# A nanobody against the Celiavirus minor tail protein

A proline sits at the center of this site on the Celiavirus minor tail protein, with several nanobody side chains gathered around its ring. A strand runs on from it, and a loop rich in glycine and serine lies nearby.

Target sequence: MSTIPYRLYNGTVNTGGPYVYWSGPAGMRVRLTHLVCCNTDTSPITLRIVVAGSSPLVIVPDVEIPASGIFTLDTPIDLGVEADLAWSASDTGLHLYLSGVISDS

Starting nanobody: QVQLQESGGGLVQPGGSLRLSCAASGSSISRYLMGWYRQPPGKQREWVATIYTGGFIEYADSVKGRFAISRDNAKNTVYLQMNDLKPEDTAVYYCNANRYEDRSWGQGTQVTVSS

The predicted pose of the binder on its target:
Amino acid sequence: MSTIPYRLYNGTVNTGGPYVYWSGPAGMRVRLTHLVCCNTDTSPITLRIVVAGSSPLVIVPDVEIPASGIFTLDTPIDLGVEADLAWSASDTGLHLYLSGVISDS
Amino acid sequence: QVQLQESGGGLVQPGGSLRLSCAASGSSISRYLMGWYRQPPGKQREWVATIYTGGFIEYADSVKGRFAISRDNAKNTVYLQMNDLKPEDTAVYYCNANRYEDRSWGQGTQVTVSS
Repeated sequence: MSTIPYRLYNGTVNTGGPYVYWSGPAGMRVRLTHLVCCNTDTSPITLRIVVAGSSPLVIVPDVEIPASGIFTLDTPIDLGVEADLAWSASDTGLHLYLSGVISDS
Repeated sequence: QVQLQESGGGLVQPGGSLRLSCAASGSSISRYLMGWYRQPPGKQREWVATIYTGGFIEYADSVKGRFAISRDNAKNTVYLQMNDLKPEDTAVYYCNANRYEDRSWGQGTQVTVSS
């Protein structure tokens, strides 16, 4: 009863450097299970996602997504409690979908 | 809640240097991702540099090698050392403290690079 489906994020990706756009809820463990990123633009765009902390722990390392391409990551990542995710893109046009599970810690 | 105040902007010739300061109050910056952003005249705000809580640093390509971000947690202050300044660096520079929902911006300090 303590583990349920959880949508971490659905939205666009801001350009530039790292900025925290998602944090895990207080007292809850989060596991990222699915990542989908769609490039809706006519040019390649890079995506970078890190766990922010004392230093970045890289989840997505400046991956280049081709025009009209889709990048996916289906390997689960245990984010633990109150993780901060930071991301950025090289240009506008990326749509990002992060899904996982959440449970009491 | 952290409050930020930038200082150190001014008029400088191309090739010159400035050091910006961002003094924080209300909360310790030790738990915040700290950054510098800038807004050139008539353009969108753009990222310049980020320093993580443990001191890891990232820079925008346009400033790498010329700018240096640092933080002094004891003084609750973040700095931006800007060297070899170019006219393209002309902008209002903003300090940012970011920890998810706790996001704070300073009021900005003007940097003008002009001969």

All structures and outcomes here are computed predictions, untested by experiment. Numbering is sequential along each chain and follows no antibody scheme.

The proline is target P18, met by binder W47, T50 and Y52. The binder's CDR2 follows the target's A52–P56 loop, while CDR3 lies along Y19–S23. Each mutant is compared with the reference, the best design up to that point.

## CDR2 and the flanks of CDR3

What does Y52→G/G54→S/F56→N do in CDR2? It underperforms by a wide margin in silico. In the reference, binder Y52 rests against target P18, A52, S55 and P56, F56 covers S55 and P56, and G54 hydrogen-bonds backbone to backbone with target S54. The mutant has no reliable pose, plausibly because removing both rings strips away much of the contact surface.

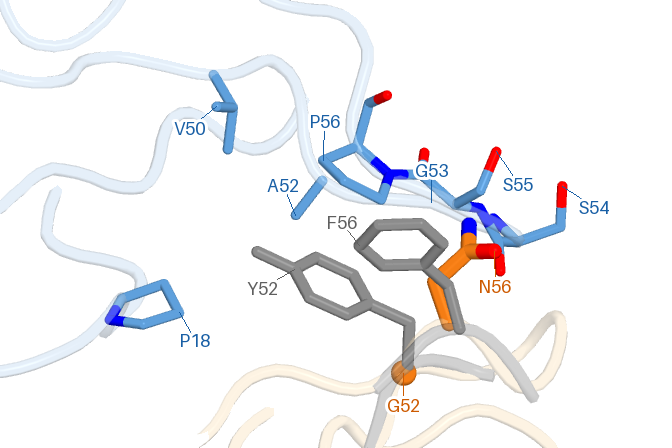
Y52→G and F56→N overlaid on the earlier pose near target P18, S55 and P56, with old side chains gray, new ones orange and target residues blue. Throughout, dashed lines are the polar contacts of just the one model drawn; a bond that most other predictions lack is treated as absent in the text.

How does F56→M/N96→D/N98→E fare? In silico it greatly underperforms, and no dependable pose emerges. Methionine replaces the ring over target P56. In CDR3, acids replace N96, which grazes target Y19, and N98, which hydrogen-bonds to the V20 backbone. A carboxylate normally cannot donate a hydrogen bond, which may contribute.

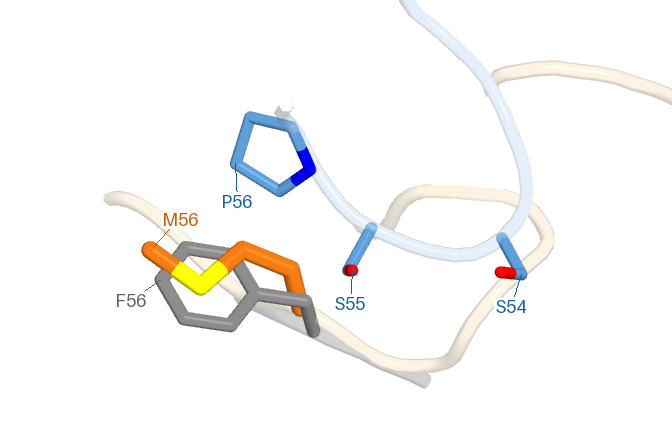
F56→M overlaid on the earlier pose beside target S54, S55 and P56.

What follows from F56→D/R103→Y? This pair also underperforms heavily in silico. It puts a charge where binder F56 meets target S55 and P56, and removes the CDR3 arginine that lies along Y19 and bonds to the V20 backbone. With the pose uncertain, either replacement could be responsible.

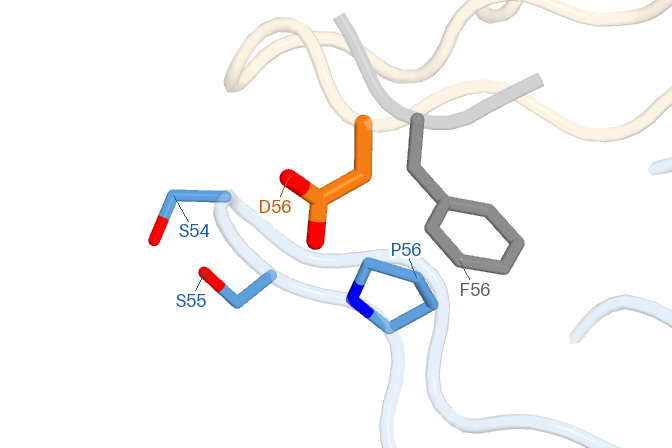
F56→D beside target S54, S55 and P56.

## The CDR3 tip and the proline contact

How does T53→S/Y100→H/D102→S compare? It outperforms the reference in silico and takes its place. Binder Y100 only leans on target W22 and S23, whereas histidine stays against S23 and hydrogen-bonds to both S23 and D84. Binder S53 keeps a bond to the target G53 backbone but loses the one to S54, and position 102 has no steady contact either way. The histidine's polar contacts are a plausible explanation, though not an isolated one.

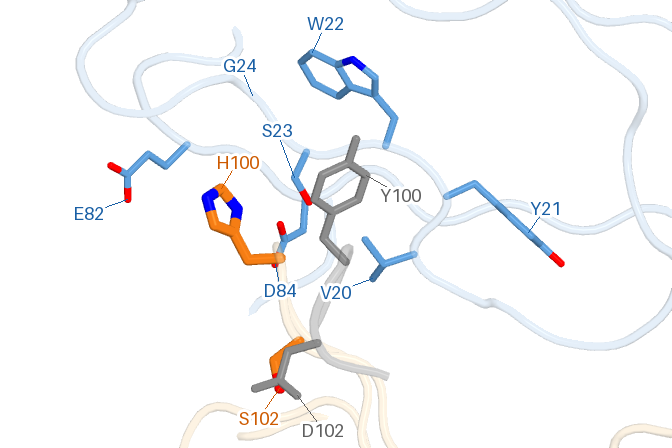
Y100→H and D102→S near target W22, S23, E82 and D84.

What happens with N96→K/R99→G/H100→Q in CDR3? The mutant underperforms sharply in silico and cannot be placed reliably. Binder N96 and R99 only brush target Y19 and D84, while H100 bonds to S23 and D84. Glutamine might not reproduce those bonds, and glycine may loosen the loop.

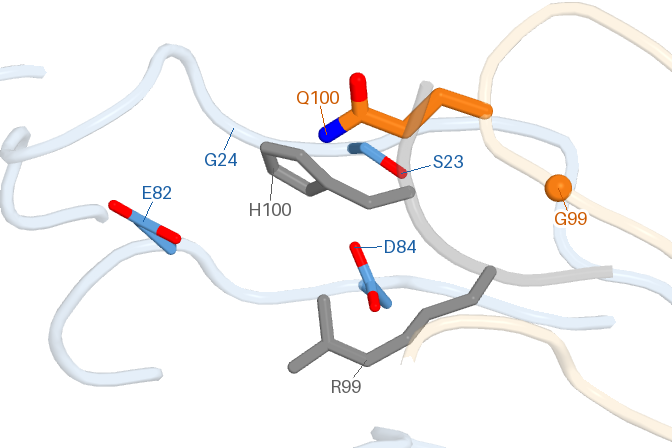
H100→Q and R99→G near target S23, E82 and D84.

Where does L33→Y/T50→S leave the design? It ends up far behind, underperforming in silico with no trustworthy pose. In CDR1, L33 lightly touches target P18, V20 and A52, so a tyrosine could crowd that space. Serine also lacks the methyl group with which binder T50 may meet P18.

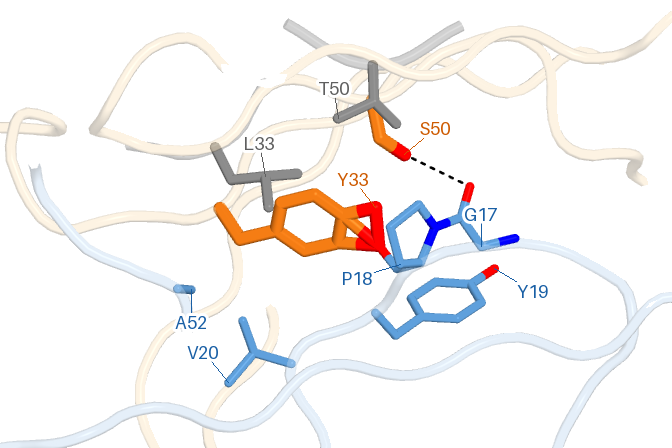
L33→Y and T50→S around target P18, V20 and A52.

What is the effect of T50→V/R103→V? It strongly underperforms in silico. Binder V50 only skims target P18, and V103 gives up the arginine's contacts with Y19 and V20. Binder Y52 leaves P18 and S55 for target V50, while L33 gains contact with V20. Although valine matches threonine in size, the interface seems to shift away from the proline.

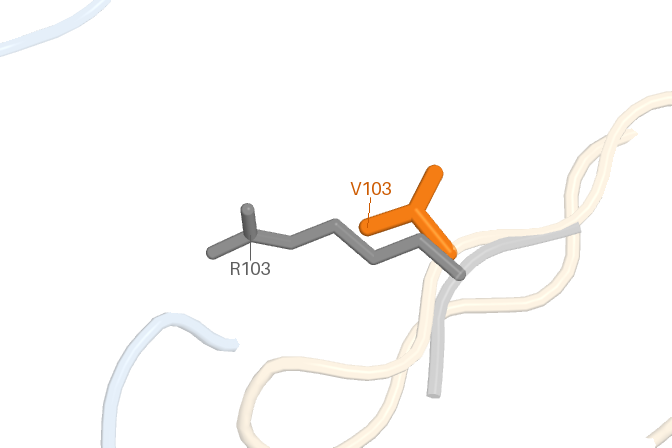
R103→V with the old binder overlaid on the new pose and no target residue close enough to draw.

## The target strand and the serine loop

What comes of N96→T/N98→D? In silico, the pair underperforms by a large margin. Binder T96 loses the faint contact with target Y19. D98 still lies against Y19 and V20, but neither it nor R103 now bonds to the V20 backbone. New contacts from binder E101 to target Y21, W22 and S23 apparently do not compensate, suggesting that the V20 bonds help anchor CDR3.

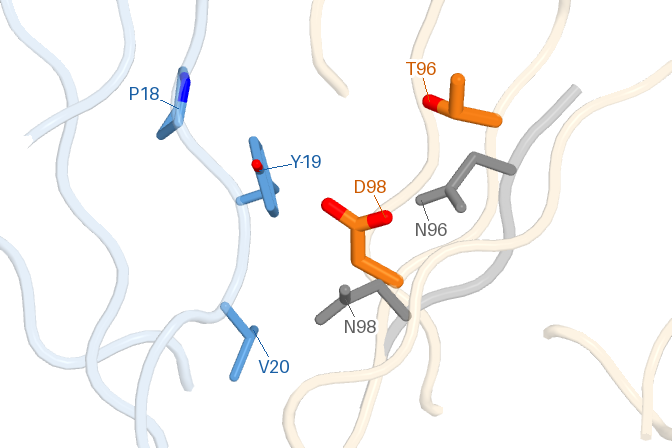
N98→D and N96→T beside target P18, Y19 and V20.

How does Y52→F/F56→W/E58→Y perform? It markedly underperforms in silico, with no convincing pose. Binder position 52 loses its hydroxyl, the ring over target P56 grows, and the salt bridge from binder E58 to target R48 becomes impossible. Keeping these positions aromatic is evidently not enough, but the individual costs are unknown.

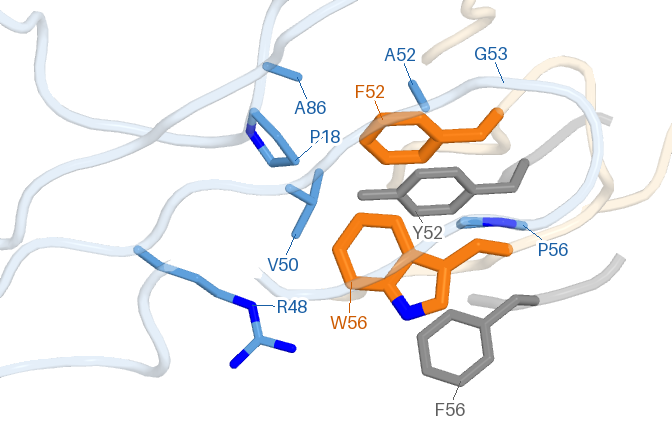
Y52→F and F56→W near target P18, R48 and P56.

What does H100→R/E101→Y bring? This mutant outperforms in silico and becomes the reference. Arginine stays against target S23 and trades the histidine's hydrogen bonds for one to the G24 backbone and salt bridges with E82 and D84. Binder E101 has no steady contact, but tyrosine rests on S23 and bonds to its backbone. Binder N96 also gains a bond to target Y19. Adding a positive charge and removing a negative one probably both suit this acidic patch.

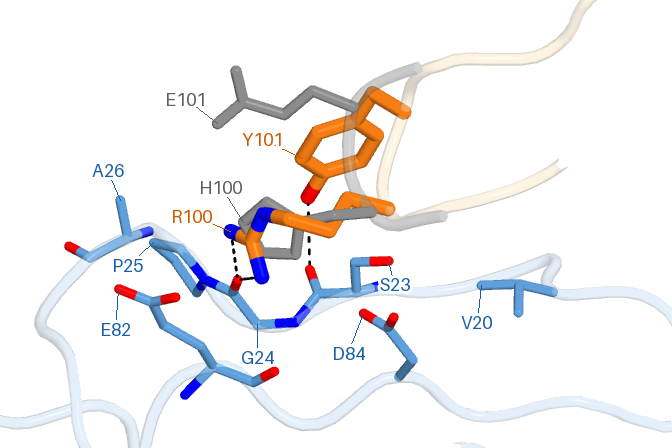
H100→R and E101→Y near target S23, G24, E82 and D84.

What about F56→E/R100→K? The mutant underperforms in silico. Binder E56 retains contact with target S55 and P56 and adds a hydrogen bond to S55, but Y52 loses S55 and E58 loses a contact with P18. Lysine keeps S23 and the E82 salt bridge while missing D84 and G24. Arginine's broader charged group may be better at reaching several partners.

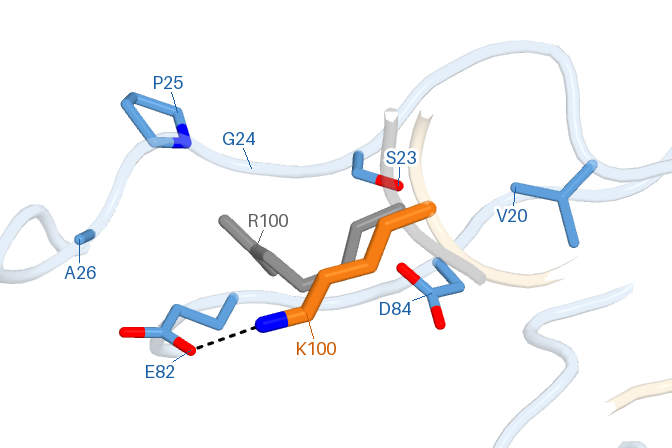
R100→K near target S23, G24, E82 and D84.

How does Y52→L/N98→D turn out? It underperforms severely in silico, and its pose is unresolved. Leucine may not span target P18 and the A52–P56 loop as tyrosine does. Aspartate again removes the amide that bonds to target V20, so the two effects cannot be separated.

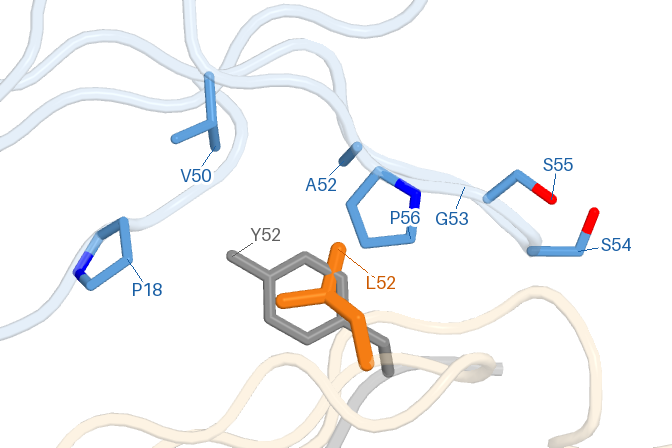
Y52→L among target P18, A52, S55 and P56.

## The aromatic contacts and their neighbors

What results from F56→Y/I57→A? The pair outperforms in silico and is carried forward as the reference. Binder Y56 covers target S55 and P56 as phenylalanine does, and neither residue at 57 makes steady contact. Elsewhere, binder L33 settles against target Y19, and binder S53 regains a bond to the target S54 backbone. CDR2 may sit slightly differently, but the replacements' own contacts do not explain the gain.

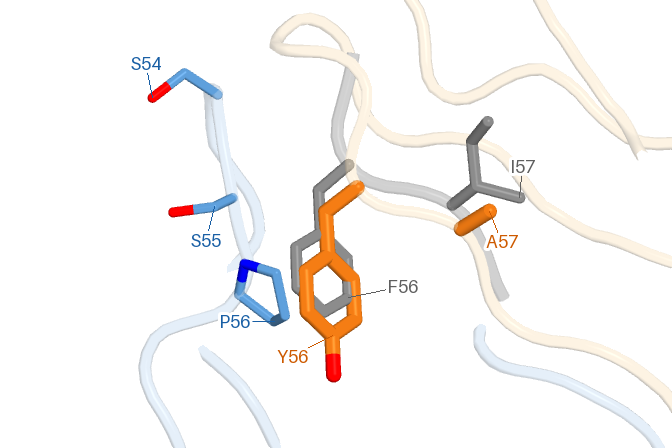
F56→Y and I57→A beside target S54, S55 and P56.

How does Y101→L/R103→I measure up? In silico it underperforms the reference. Binder Y101 lies against target W22 and S23, while leucine contacts V20, Y21 and W22 and loses the S23 backbone bond. Isoleucine keeps Y19 but drops the V20 bond, and the recent gains at binder L33 and S53 disappear. Nonpolar contact seems a poor substitute for hydrogen bonds along this strand.

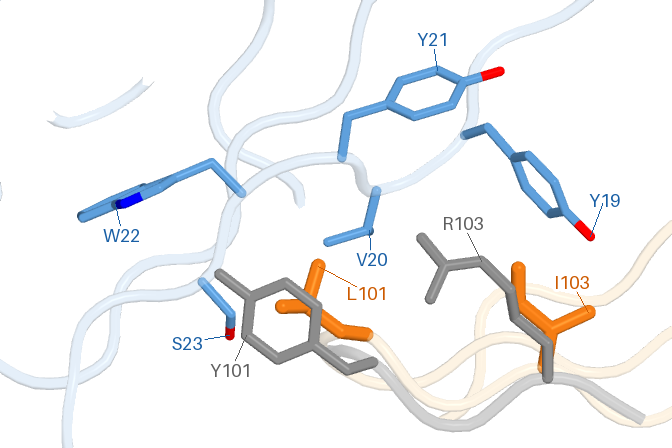
Y101→L and R103→I along target Y19 to S23.

What does G54→S/Y56→F change? It underperforms substantially in silico. Binder S54 touches target P56 instead of bonding backbone to backbone with target S54. Binder F56 leaves S55 and P56 and just grazes R48, while Y52 loses S55. Since phenylalanine fits in earlier references, suspicion falls on losing glycine, whose flexibility may allow the close backbone approach.

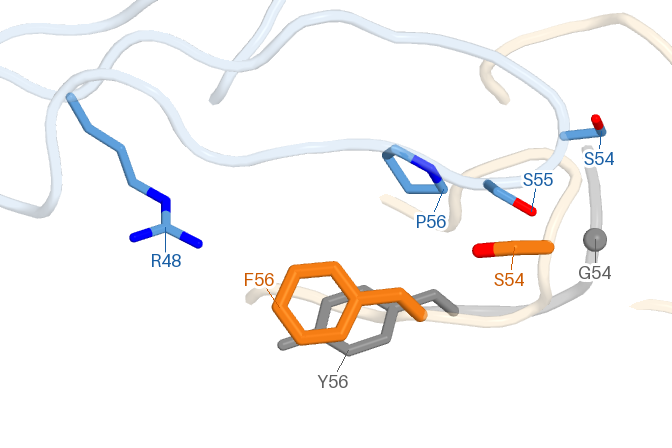
G54→S and Y56→F near target R48, S54, S55 and P56.

Where does L33→F/Y56→F/R103→Q stand? It underperforms in silico. Binder F33 extends beyond target Y19 to P18, V20 and A52, but binder T50 and E58 lose P18, and Y101 loses W22. Binder F56 keeps the tyrosine's contacts, and Q103 bonds to Y19 instead of the V20 backbone. The larger ring at 33 may gain its contacts at its neighbors' expense.

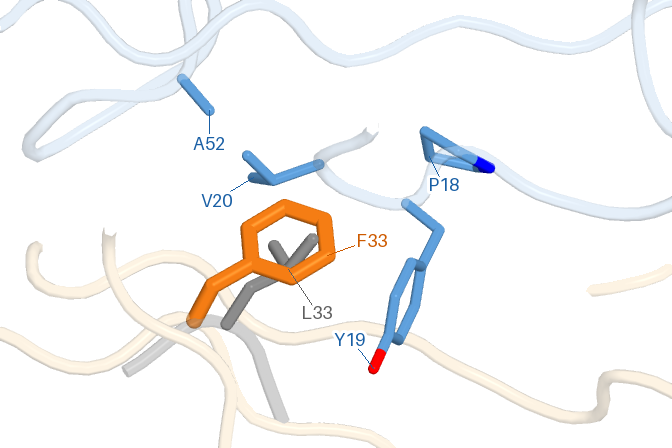
L33→F beside target P18, Y19, V20 and A52.

What does T50→D/Y101→F/R103→N produce? The mutant greatly underperforms in silico. Binder D50 merely brushes target G17 and P18, while W47 loses P18 and L33 loses Y19. F101 keeps S23 but loses its backbone bond and the W22 contact. N103 touches and bonds to Y19 without reaching V20. A charge beside the proline and the missing backbone bonds could all contribute.

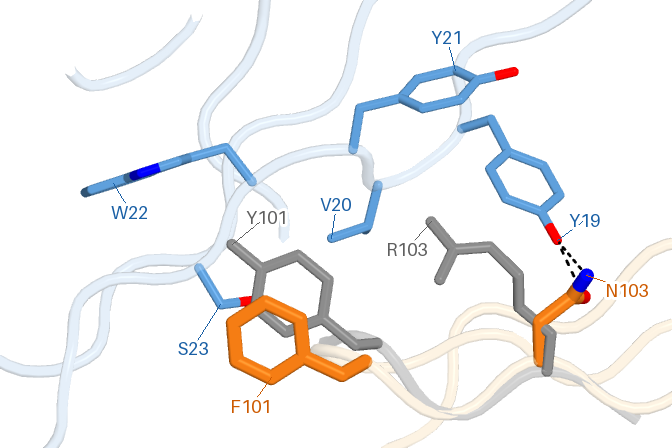
Y101→F and R103→N along target Y19 to S23.

## The whole interface

The best design carries T53→S/F56→Y/I57→A/Y100→R/E101→Y/D102→S. It far outperforms the starting nanobody in silico, and its interface is predicted with confidence.

Final nanobody: QVQLQESGGGLVQPGGSLRLSCAASGSSISRYLMGWYRQPPGKQREWVATIYSGGYAEYADSVKGRFAISRDNAKNTVYLQMNDLKPEDTAVYYCNANRRYSRSWGQGTQVTVSS

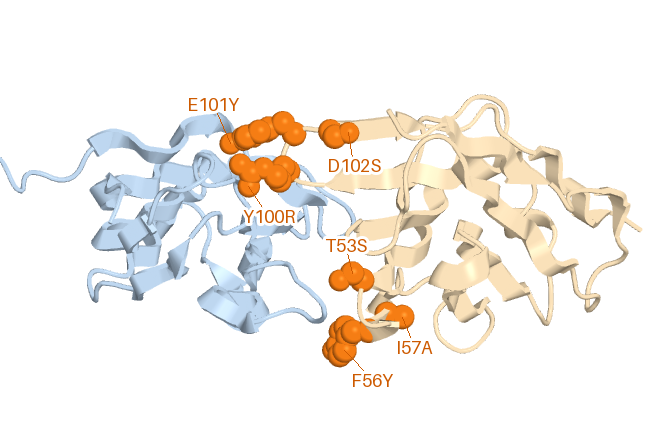
The final complex, with the target pale blue, the binder pale orange and side chains that differ from the start as orange spheres.

The predictions favor binder W47, T50 and Y52 around target P18, with a modest leucine at 33 against Y19. Along the target's A52–P56 loop, they favor a small hydroxyl side chain at binder 53, glycine at 54 and tyrosine at 56, with E58 pairing with target R48.

In CDR3, they favor hydrogen bonding along the target strand: binder N96 to Y19, N98 and R103 to the V20 backbone, and Y101 to the S23 backbone. Arginine at 100 suits the acidic patch, bonding to target G24 and keeping the D84 salt bridge in the final model.

They argue against acids at binder 50, 56 or 98, larger side chains at 33 or 54, and replacing Y52 or R103. Because every mutant combines replacements, these preferences are inferences about each position.